# Fitting a helical minibinder to a surface of strands and loops

How does a helix grip a surface where greasy groups lie among hydroxyls and charges? Covering the former is favorable, but covering the latter strips away water that must be compensated for. That is the problem posed by our target, a secreted protein or possibly one domain of it.

Target sequence: MNHGEHNHHHHHHAKSELKTDVTYDNGKIMIKLEDNNGAPPELAVQHEKEMHFIIISNDLEEYYHLHPVKEKHGLYSVNQVLSNGTYQAFVDITPENKEYQIKPNTLQVGTGETRKVSLGEKDNWTKERGGKTVTLHPVDAMVGEEVPLVFDTQGEKSDPYLGALGHVVIIDENVEHYIHVHPETEVTTTFNAHFQTPGMYKIWAEFKFGENVEVYPFIIEVKE

Starting binder: QLDELWRENSRRILEKLAEFVARALEKVAPKLSPGMRERLEAAYAEVLRALEADDAGRASAEELEDVKMRAFRALYEAPEERRRRQ

All structures and binding effects here are computed estimates that experiments would have to confirm. The binder has 86 residues and meets the target with helices 1 and 3. Every replacement is in the binder, and every residue numbered above 100 is the target's. Each trial starts from the best design so far, the working design.

## The two contact helices

In trial 1, does changing lysine 16 to tyrosine increase predicted binding, decrease it or leave it unchanged?

Result: It increases it, and Tyr16 joins the working design. On helix 1, lysine lies against target Pro148, Val150 and Thr190 and pairs with Glu184. Tyrosine keeps Val150, reaches His137 and hydrogen-bonds to the Pro138 backbone, which apparently outweighs the lost salt bridge.

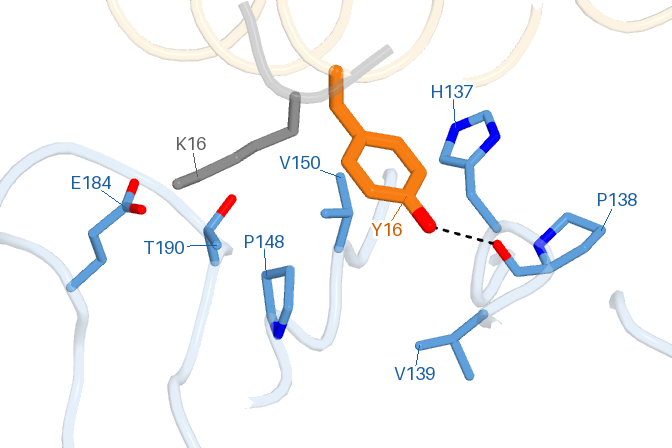
Lysine 16 (old, gray) to tyrosine (new, orange), with target residues including His137, Pro138, Val150 and Glu184 in blue. In every panel, a dashed line is a polar contact in that particular model; the text goes by what most predictions agree on, which may be fewer bonds.

Does trial 2, lysine 68 to tyrosine with tyrosine 76 to glutamate, make the binder less effective?

Result: Yes, far less, by prediction. The replacements remove helix 3's salt bridge to target Asp152 and a ring resting on Trp125 and Pro138. No reliable bound structure emerges, and either change could be responsible.

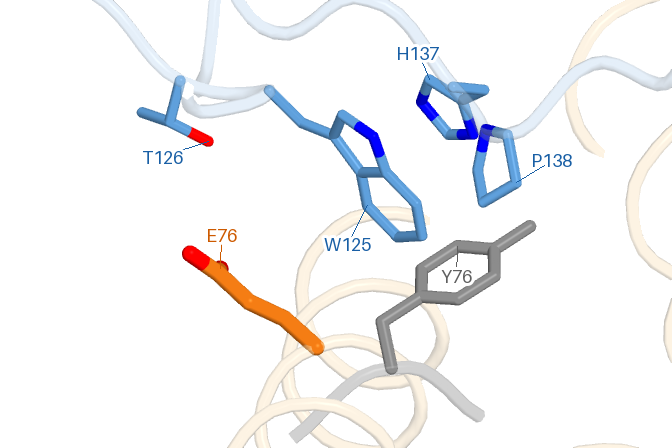
Tyrosine 76 to glutamate, near target Trp125, His137 and Pro138.

After phenylalanine 72 to lysine with tyrosine 76 to glutamate, in trial 3, does binding go down?

Result: Yes, predicted binding falls sharply. Phe72 had covered target Thr135 and His137, beside Tyr76's patch, and the variant cannot be placed with confidence. Charges probably substitute poorly for these rings, though their separate effects are unknown.

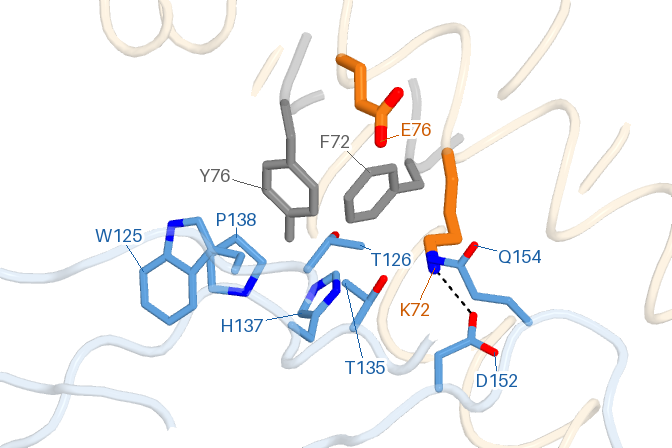
Phenylalanine 72 to lysine and tyrosine 76 to glutamate, near target Trp125, Thr135, His137 and Pro138.

Is trial 4, glutamate 65 to tyrosine with tyrosine 76 to glutamine, predicted to improve on the working design?

Result: No, it is a step backward. Tyr65 removes a negative charge near target Asp152 and lies against Gln154 and Gly155, keeping a hydrogen bond to the latter's backbone. However, Gln76 only grazes Trp125, and binder Trp6 leaves Thr189. Losing Tyr76 is a plausible common cause of these three setbacks, though none isolates it.

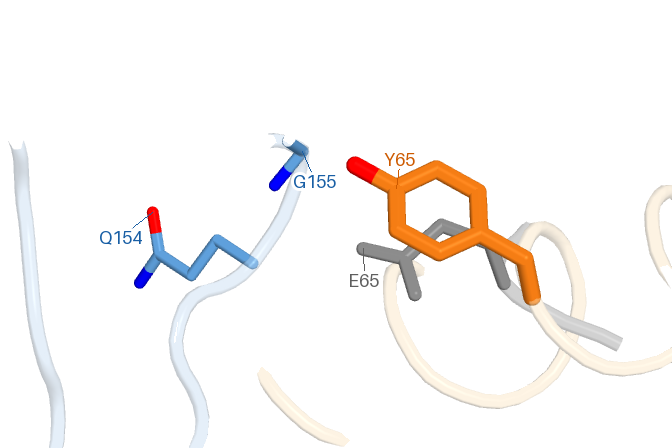
Glutamate 65 to tyrosine, beside target Gln154 and Gly155.

## Helix 3 beside target Trp125

Would you keep or drop trial 5, proline 79 to arginine?

Result: Keep it; predicted binding improves, so Arg79 is carried forward. Proline makes no lasting contact, while arginine brushes target Trp125, and binder Phe72 takes over Pro138 from Tyr76. Such small changes explain little, although removing proline may steady the helix.

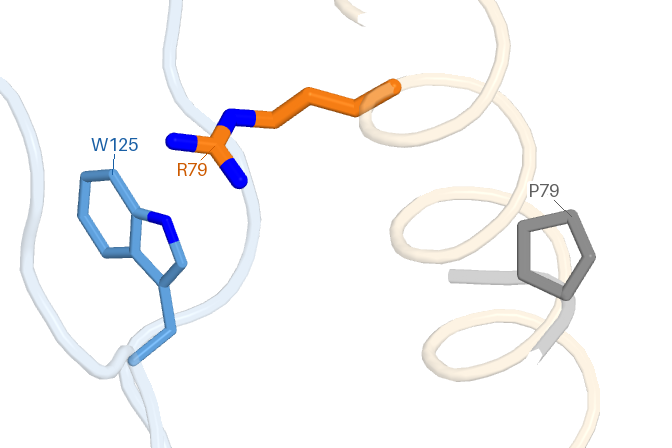
Proline 79 to arginine beside target Trp125, with the old binder laid onto the new pose.

How would you classify trial 6, arginine 79 to valine: binding increased, decreased or unchanged?

Result: Decreased, in the prediction, so Arg79 stays. Valine sits more fully against target Trp125, so contact alone cannot explain this. Arginine's reach, charge or greater comfort in a helix may matter.

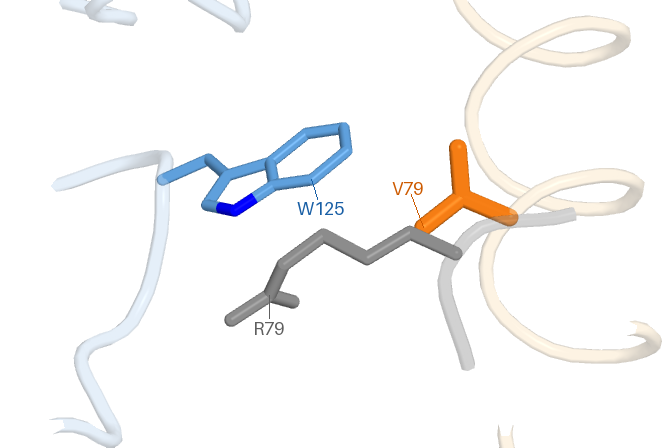
Arginine 79 to valine, beside target Trp125.

## Along helix 1

Does trial 7, arginine 12 to proline, render the binder less effective?

Result: Yes, it is computed to be much less effective. Arginine pairs with target Glu184 and leans on Thr188; proline holds neither. Binder Asp3, Leu5 and Trp6 also lose contacts, suggesting that proline, which lacks a backbone amide hydrogen, disturbs the helix.

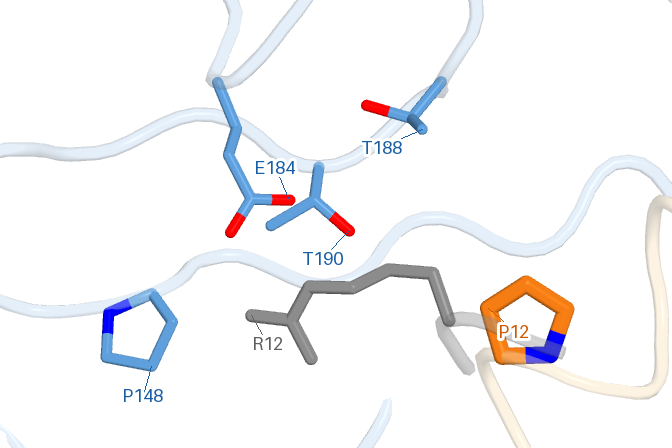
Arginine 12 to proline, near target Glu184 and Thr188.

With aspartate 3 to glutamine, in trial 8, does binding go down?

Result: No, predicted binding stays about level, and Asp3 remains. The salt bridge to target Lys157 becomes a glancing touch, and binder Asn9 loses packing against Thr189. This charge pair seems dispensable.

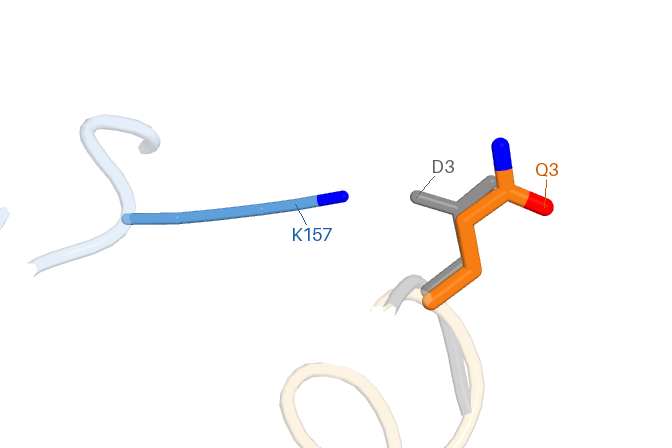
Aspartate 3 to glutamine, beside target Lys157.

Is trial 9, phenylalanine 20 to lysine, expected to be an improvement?

Result: No, it is a large step backward. The ring lies across target Pro138, Val139 and Asp140, whereas the lysine variant has no dependable placement. A broad nonpolar face seems more useful here than a positive charge, despite the nearby aspartate.

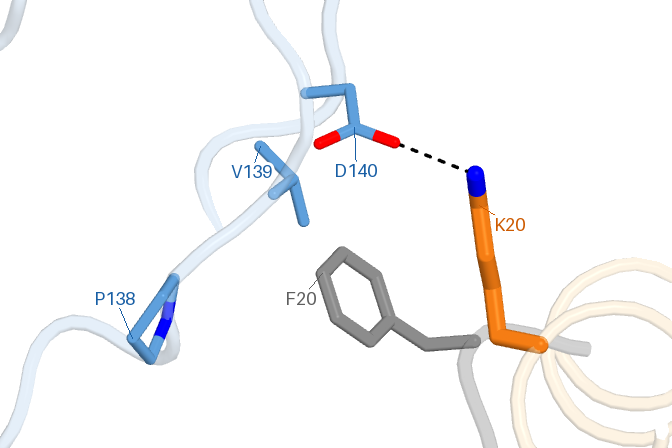
Phenylalanine 20 to lysine, beside target Pro138, Val139 and Asp140.

Would you keep or drop trial 10, asparagine 9 to glutamine with isoleucine 13 to serine?

Result: Drop it; predicted binding suffers badly. Asn9 hydrogen-bonds to the side chain and backbone of target Thr189, while Ile13 covers His137, Val150 and Asp152. Lengthening one or shrinking the other could spoil the fit, but the variant's structure is too uncertain to tell.

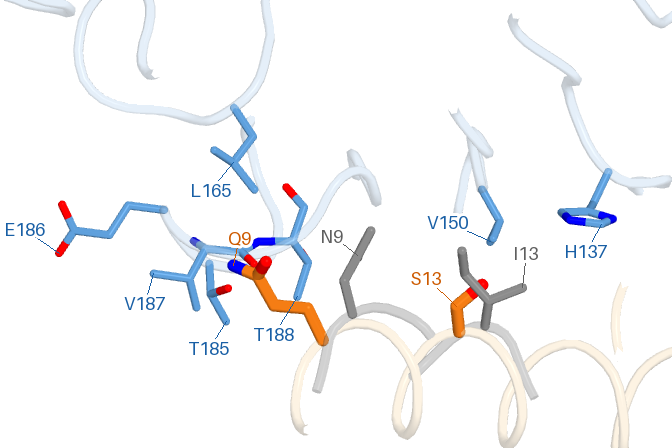
Asparagine 9 to glutamine and isoleucine 13 to serine, laid onto the earlier pose near target His137, Val150 and Thr188.

## Around target His137

In trial 11, does leucine 17 to alanine raise binding, lower it or leave it unchanged?

Result: It lowers predicted binding. Alanine loses leucine's contact with target His137, presumably for lack of reach, and binder Ile13 and Phe72 lose packing too. Binder Phe20 gains Pro148 and Val150, and Arg23 pairs with Glu145, apparently without making up the loss.

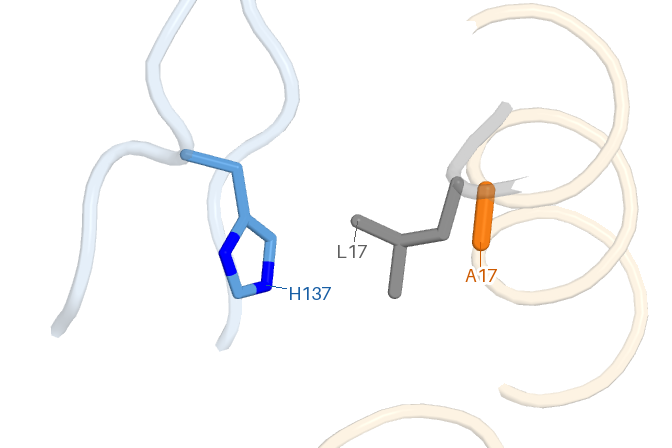
Leucine 17 to alanine, beside target His137.

Does trial 12, isoleucine 13 to tyrosine, make the binder less effective?

Result: Yes, the predicted loss is large. No trustworthy complex emerges. The space isoleucine fills against target His137, Val150 and Asp152 may be too tight for a ring.

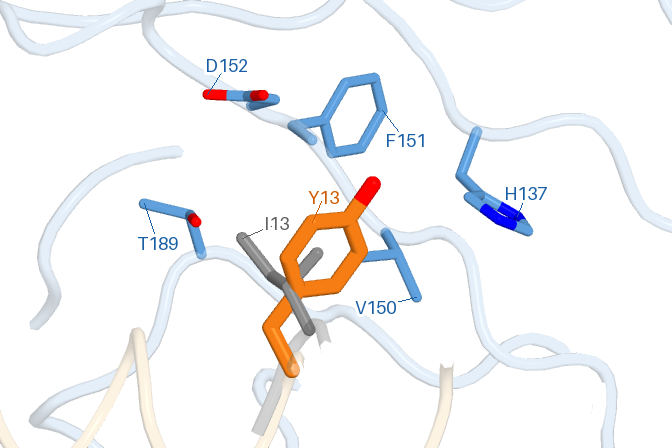
Isoleucine 13 to tyrosine, near target His137, Val150 and Asp152.

After leucine 17 to arginine with arginine 79 to lysine, in trial 13, does binding go down?

Result: Yes, modelled binding drops steeply. Arg17 stays against target His137, adding a hydrogen bond to it and a salt bridge to Asp152. Meanwhile Lys79 loses touch with Trp125, and binder Arg12, Ile13 and Phe20 each give up some packing. New polar bonds guarantee nothing, and neither replacement can be blamed alone.

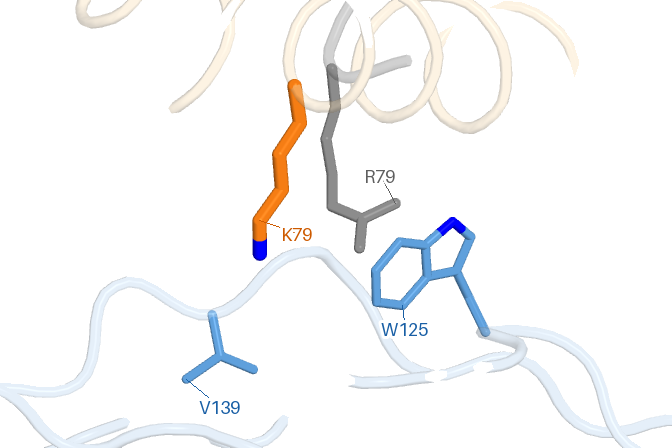
Arginine 79 to lysine, near target Trp125 and Val139.

Is trial 14, leucine 17 to glutamine with arginine 58 to glutamate, predicted to improve on the working design?

Result: Yes, and both are carried forward. Gln17 keeps the contact with target His137 and adds a hydrogen bond without adding charge. Binder Phe20 gains His137, Pro148 and Val150, while Trp6 and Ile13 shed some packing. Position 58, in a loop, has no lasting target contact before or after, but its charge reversal may still contribute.

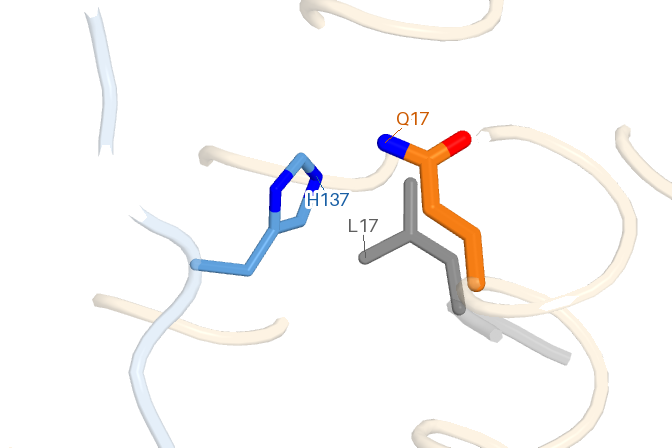
Leucine 17 to glutamine, beside target His137.

## The loop bearing target Thr189

Would you keep or drop trial 15, asparagine 9 to methionine?

Result: Drop it; computed binding suffers greatly. Methionine still touches target Thr189 but loses asparagine's hydrogen bonds, the likely cost. Despite some new packing elsewhere, binder Asp3 also parts from Lys157, and Tyr16 from Glu184.

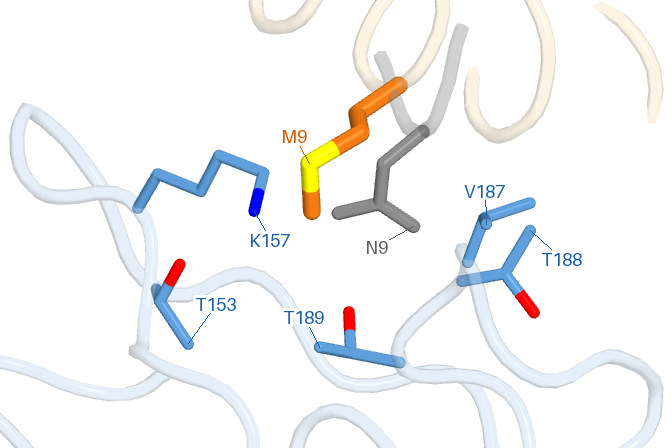
Asparagine 9 to methionine, near target Lys157, Thr188 and Thr189.

How would you classify trial 16, asparagine 9 to serine: binding increased, decreased or unchanged?

Result: Greatly decreased, as modelled. The binder shifts, and serine hydrogen-bonds to target Glu184 instead of Thr189, while Asp3 and Tyr16 again lose those partners. Polarity alone seems insufficient without asparagine's length and amide group.

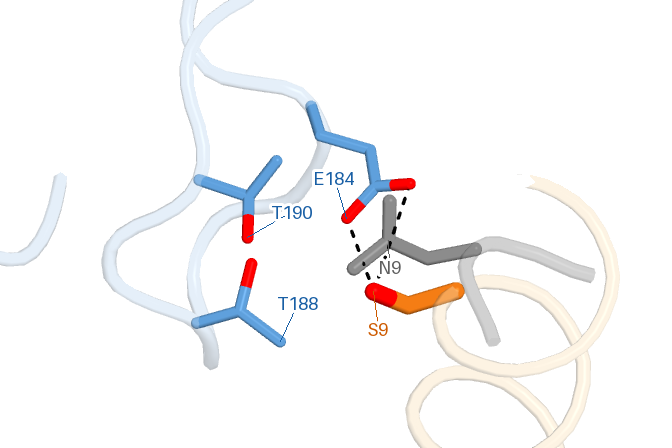
Asparagine 9 to serine near target Glu184, Thr188 and Thr190, with the old binder laid onto the new pose.

## The whole interface

The best design comes from trial 14 and is predicted to bind far better than the start. It carries lysine 16 to tyrosine, leucine 17 to glutamine, arginine 58 to glutamate and proline 79 to arginine.

Final binder: QLDELWRENSRRILEYQAEFVARALEKVAPKLSPGMRERLEAAYAEVLRALEADDAGEASAEELEDVKMRAFRALYEAREERRRRQ

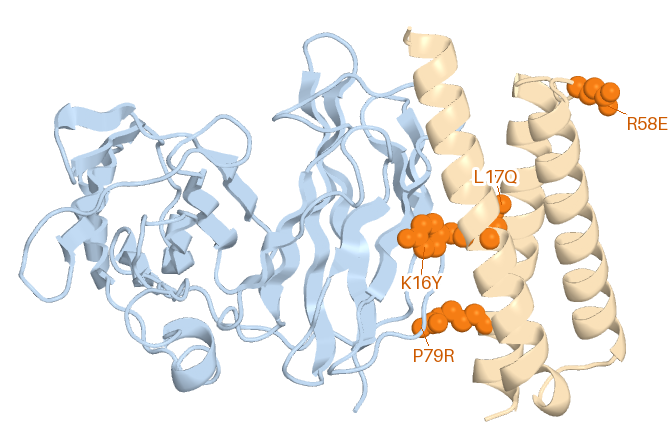
The final complex, with the target pale blue, the binder pale orange and the changed side chains as orange spheres.

In this confidently predicted interface, some side chains have changed partners since their introduction. Tyr16 lies on target Pro148, Val150 and Thr190 and hydrogen-bonds to Glu184. Arg79 rests on Trp125 and Pro138, bonds to the Val139 backbone and pairs with Asp140.

So what does this target want? On helix 1, the predictions favor asparagine at 9 for target Thr189, arginine at 12 for Glu184, compact nonpolar isoleucine at 13, and aromatic rings at 16 and 20. At 17 they favor an uncharged side chain that reaches His137, with glutamine tested only alongside Glu58. On helix 3 they favor arginine at 79 and, judging only from paired replacements, keeping Lys68, Phe72 and Tyr76. They disfavor proline at 12 or 79, charges in place of the contact rings, a bulky ring at 13, and giving up Asn9's hydrogen bonds.